Engineer: A tryptophan sits on a strand of our target, a DUF2750 domain-containing protein from Methylomonas, where a nanobody's CDR3 loop lies alongside it.

The target is: MSDEDLLEYFMYRIVEMDEVWGLKESRQWILRVVDGHETLPVWPYRRYADEAAVGDWENMIGVAETLDFFMYQVLNKLTAQGVLVEIMPRKAAAGCLISPQRLFNFLEGMRESRDFVLDD

The starting nanobody is: EVQLVESGGGLVQPGGSLRLSCAASGFTFSDYFMSWVRQAPGKGLEWIGRIYSPALTFYNPSLKSLVTISRDNSKNTLYLQMNSLRAEDTATYYCAKGGLVVGNVILMNLGMDYWGQGTTVTVSS

Analyst: These structures and binding outcomes are predictions, so experiments could disagree. Numbering runs sequentially along each chain, without an antibody scheme. Binder I106 and M108 pair backbone to backbone with target L31 and W29, while CDR2 meets target E38.

Engineer: Binder F58 rests on target V33 and E38, N109 hydrogen-bonds to target Q28 and K77, and L110 lies against target W29 and V74. What does F58Y+N109Y+L110W do?

Analyst: It scores far below the parent, our best design so far, and has no reliable placement. The larger rings may crowd the interface, but their effects can't be separated.

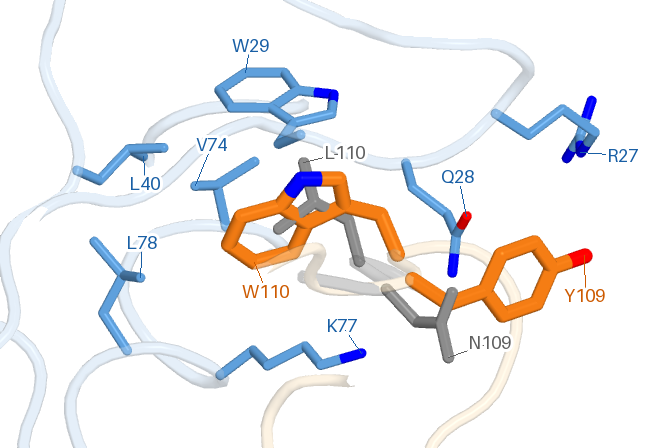
L110W and N109Y near target Q28, W29 and V74, with old side chains gray, new ones orange and target residues blue. Only one of the repeated predictions is pictured each time, with dashes for its possible hydrogen bonds; some don't hold up in repeat predictions, and the text doesn't count them.

Engineer: And V105W+M108V? Binder V105 touches target D56, and M108 nestles among target L31, K77 and L78.

Analyst: That variant comes out far behind, with its docking uncertain. Valine may lack methionine's reach, or tryptophan may be too bulky.

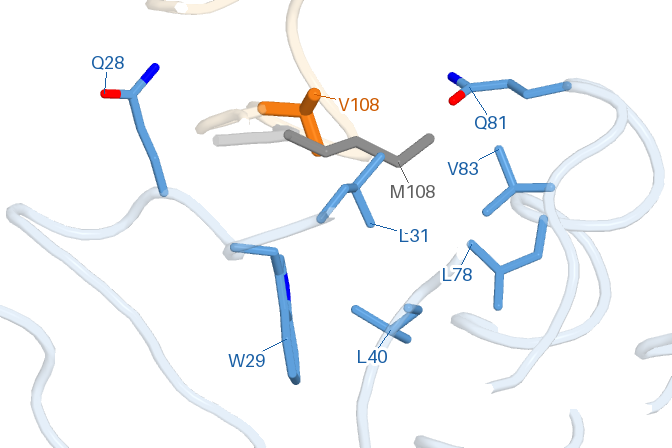
M108V near target W29, L31 and L78.

Engineer: What about L110V alone, at the contact with target W29 and V74?

Analyst: It scores far below the parent, and no convincing complex emerges. Both side chains are hydrophobic, so leucine's extra length or shape probably matters.

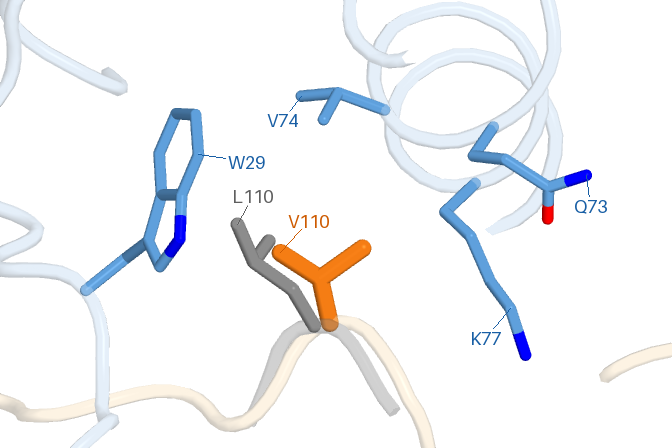
L110V near target W29 and V74.

Engineer: Binder G99 grazes target Q28, M108 meets target L31, K77 and L78, and G111's backbone bonds to target K77. How does G99S+M108E+G111E fare?

Analyst: It falls far behind in the prediction, without a dependable pose. Burying glutamate among leucines could be costly, though this variant doesn't isolate that.

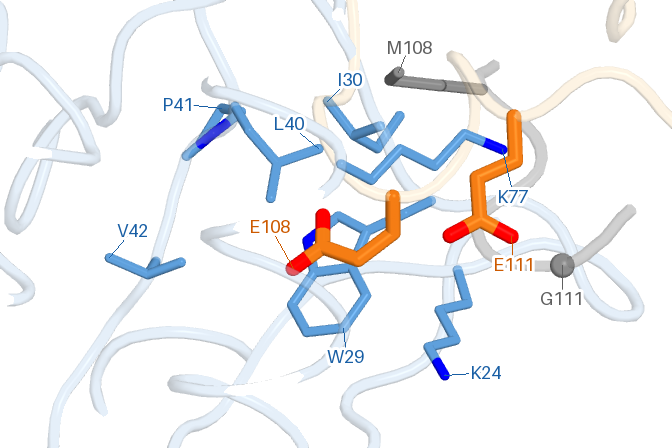
M108E and G111E laid onto the earlier design's pose, with target W29, L40 and K77.

Engineer: Suppose F58L alone replaces the ring lying on target V33 and E38.

Analyst: The variant scores far below the parent and can't be placed with confidence. This parent seems to depend on the ring's broad surface.

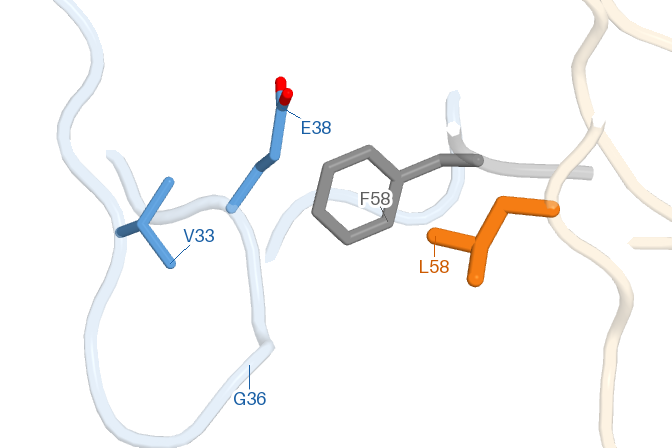
F58L near target V33, G36 and E38.

Engineer: What of S35T+F58L+G111D? Binder S35 in CDR1 has no steady partner, F58 covers target V33 and E38, and G111 bonds to target K77.

Analyst: It comes out ahead and becomes the parent. T35 touches and hydrogen-bonds to target Q81, while D111 forms a salt bridge with target R27, despite the like charge of target E65 nearby. L58 only brushes target G36. Since F58L alone does badly, the new polar contacts plausibly compensate for the missing ring.

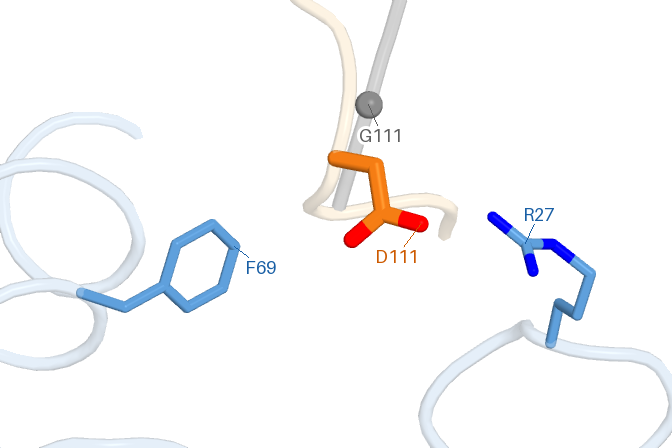
G111D near target R27 and F69.

Engineer: From there, take T35Y+L58Y+M112Q. Binder T35 holds target Q81, while L58 and M112 skim target G36 and K77, respectively.

Analyst: This scores below the parent. Y35 hydrogen-bonds to target E38 instead of Q81, and binder K97 loses its backbone bond to that glutamine. Loosening the hold there may outweigh the gains, which include Q112's backbone bond to target K77.

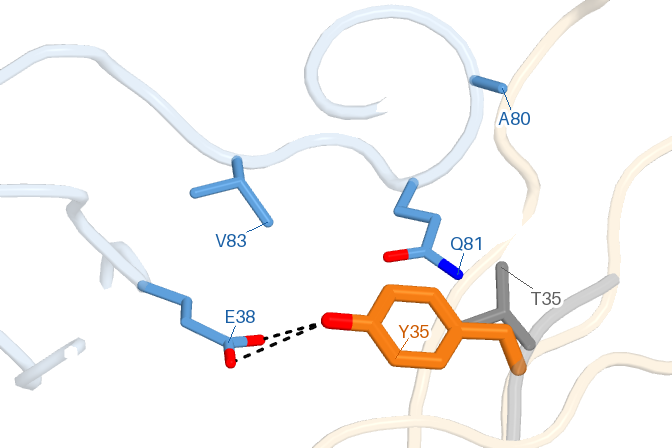
T35Y near target E38 and Q81.

Engineer: Binder G99 has no lasting contact in this parent. What happens with G99S?

Analyst: It scores about level, so the parent stays. S99 gains a hydrogen bond to target E38 while binder Y52 loses its own, and binder R50 forms a salt bridge there. Gains and losses may simply cancel.

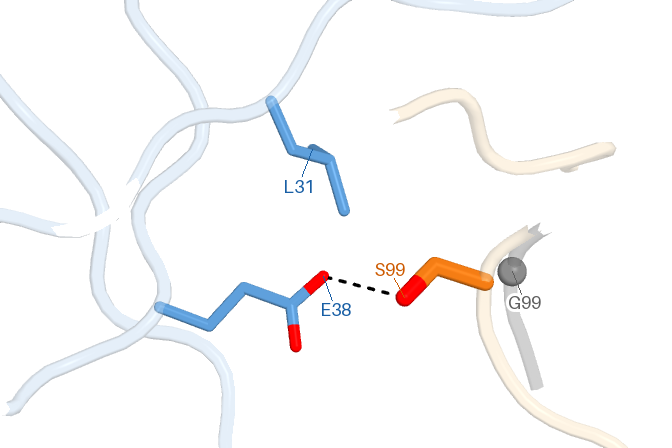
G99S near target L31 and E38.

Engineer: And R50Q+N109Q? Binder R50 bonds to the backbone of target Q81 and G82, and N109 now hardly reaches target Q28.

Analyst: The pair scores above the parent and is carried forward. Q50 keeps the bond to target Q81 and hydrogen-bonds to target E38, which binder Y52 releases. Q109's backbone bonds to target K77. Glutamine's amide may link the target's strand and helix more comfortably than arginine does, but either mutation could be responsible.

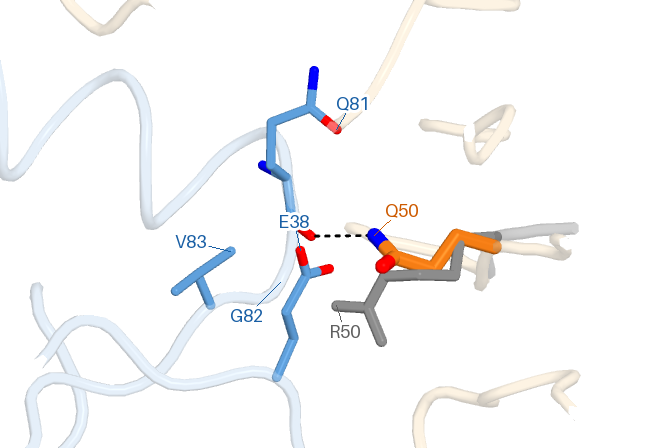
R50Q near target E38, Q81 and G82.

Engineer: Binder L107 lies across target E25, Q28 and I30, and M108 now meets target L31, K77 and Q81. How about L107Y+M108W?

Analyst: It comes out far behind in the prediction. Y107 adds a hydrogen bond to target E25, and W108 adds one to target Q81, but binder Q50 and Q109 lose their bonds to target Q81 and K77, respectively. The rings may gain contacts by displacing their neighbours.

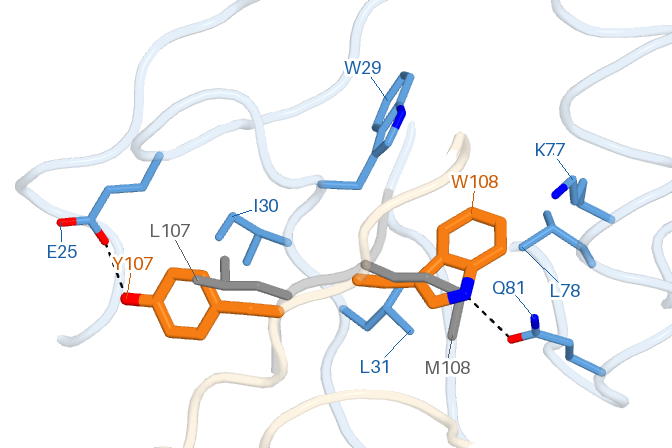
M108W and L107Y near target E25, W29 and Q81.

Engineer: Consider K97Y+L100A+V105K. Binder K97's backbone bonds to target Q81, L100 grazes target Q28, and V105 sits on target I30 and D56.

Analyst: That scores far below the parent. Y97 keeps the backbone bond, A100 has no stable partner, and K105 makes a salt bridge with target E25 while touching target I30 and M60. These contacts don't explain the drop.

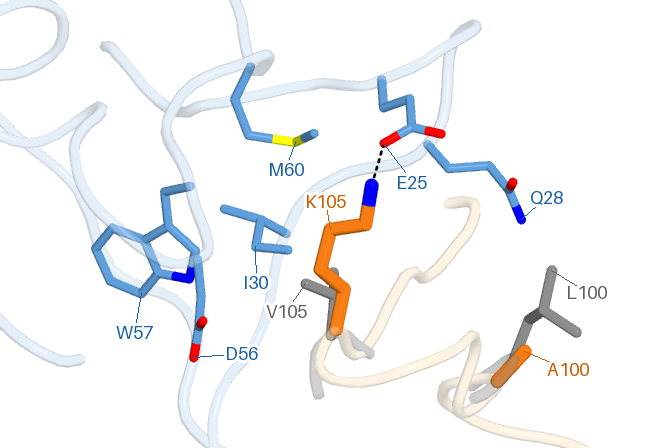
V105K and L100A near target E25, Q28, I30 and M60.

Engineer: What does Q50R+K97R give, with binder Q50 linking target E38 and Q81, and K97 also bonded to that glutamine?

Analyst: It comes out behind. R97 preserves the backbone bond. R50 bonds to the backbone of target Q81 and G82 but merely rests against target E38, which binder Y52 takes up again. That suggests glutamine suits position 50 better, though K97R may contribute.

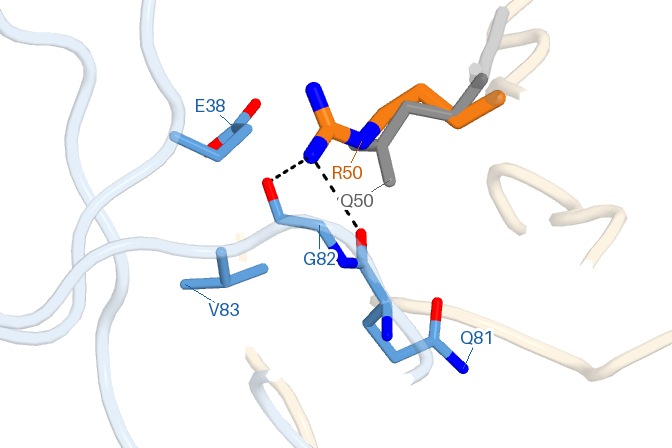
Q50R near target E38, Q81 and G82.

Engineer: And T35S+M108W+Q109F? Binder T35 bonds to target Q81, M108 fits among target L31, K77 and Q81, and Q109's backbone holds target K77.

Analyst: The prediction puts it far behind. W108 hydrogen-bonds to target Q81 and F109 leans on target Q28, but binder S35, Q50 and K97 all lack their bonds to target Q81. Disrupting that network is a likely cost, with no single mutation clearly to blame.

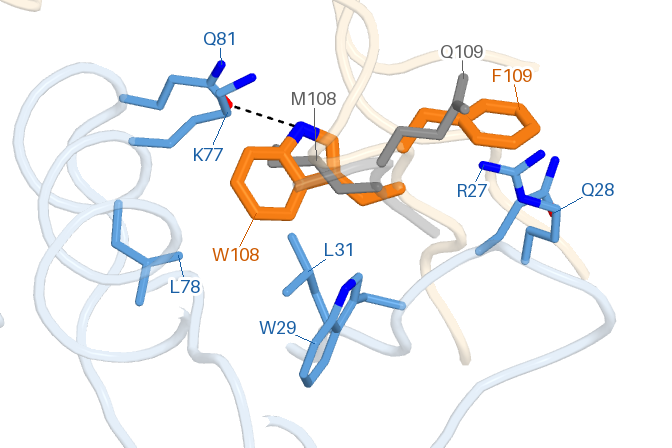
M108W and Q109F near target Q28, K77 and Q81.

Engineer: Binder D111 pairs with target R27 and touches target F69. What follows from D111G?

Analyst: It scores below the parent. Glycine loses the salt bridge and scarcely reaches target F69. This isolated reversal shows that aspartate helps in the prediction, probably through charge pairing.

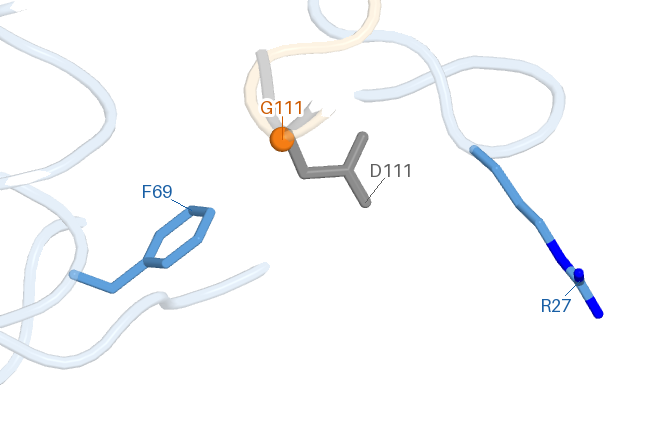
D111G near target R27 and F69.

Engineer: What about M108E alone, where methionine meets target L31, K77 and Q81?

Analyst: It lands far below the parent, with no trustworthy pose. Despite the nearby lysine, this spot appears to need a nonpolar chain, as burying a carboxylate means stripping away its water.

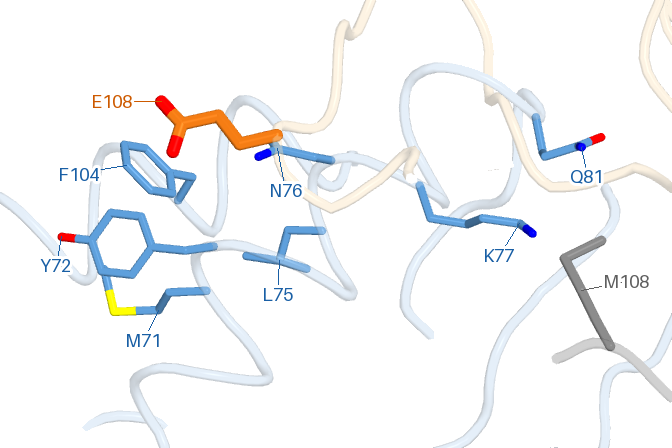
M108E laid onto the earlier design's pose, with target L75, K77 and Q81.

Engineer: Binder G99 still has no steady partner. How does G99S fare on this parent?

Analyst: It comes out ahead and is kept. S99 hydrogen-bonds to target E38 and binder F33 settles against that glutamate, while binder L107 loses touch with target E25. This parent has no bond from binder Y52 to give up, which may be why a previously neutral mutation now helps.

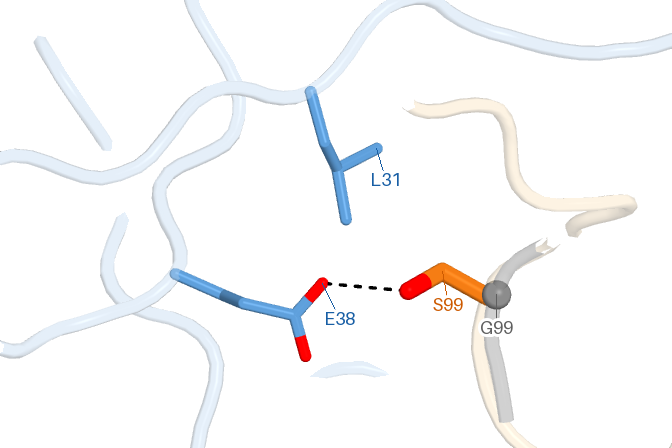
G99S beside target L31 and E38.

Engineer: Which design is best overall?

Analyst: The one carrying S35T+R50Q+F58L+G99S+N109Q+G111D, which scores far above the start and has a confidently predicted interface.

Its sequence is: EVQLVESGGGLVQPGGSLRLSCAASGFTFSDYFMTWVRQAPGKGLEWIGQIYSPALTLYNPSLKSLVTISRDNSKNTLYLQMNSLRAEDTATYYCAKGSLVVGNVILMQLDMDYWGQGTTVTVSS

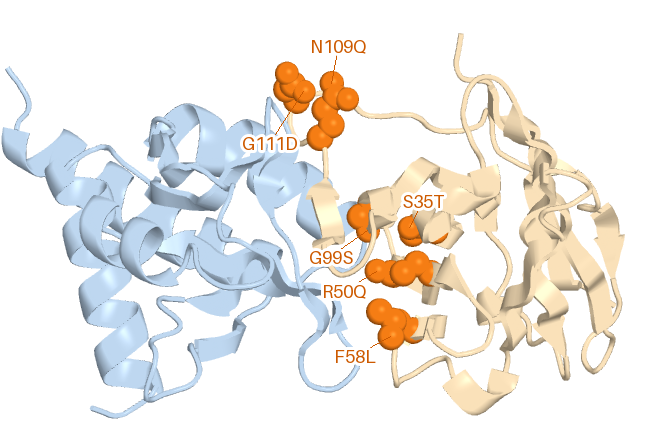
The whole final complex, with the target pale blue, the binder pale orange and side chains that differ from the start as orange spheres.

Engineer: So what does this target want from a binder?

Analyst: The predictions favor a hydrophobic CDR3 stretch paired with the strand at target W29 and L31: binder I106, a flexible, nonpolar M108, and L110 reaching target W29 and V74. Around it, they favor modestly sized polar side chains, with binder D111 facing target R27, S99 and Q50 bonding to target E38, and T35 bonding to target Q81. Single mutations support M108, L110, D111 and S99, while the case for T35 and Q50 rests on combinations.

They disfavor glutamate at binder position 108 and a shorter chain at 110. Variants adding aromatic bulk to CDR3 also fall far behind, though always with several mutations at once. Avoid judging a design by added contacts alone, or assuming that a mutation at binder position 58 or 99 acts the same way in every background.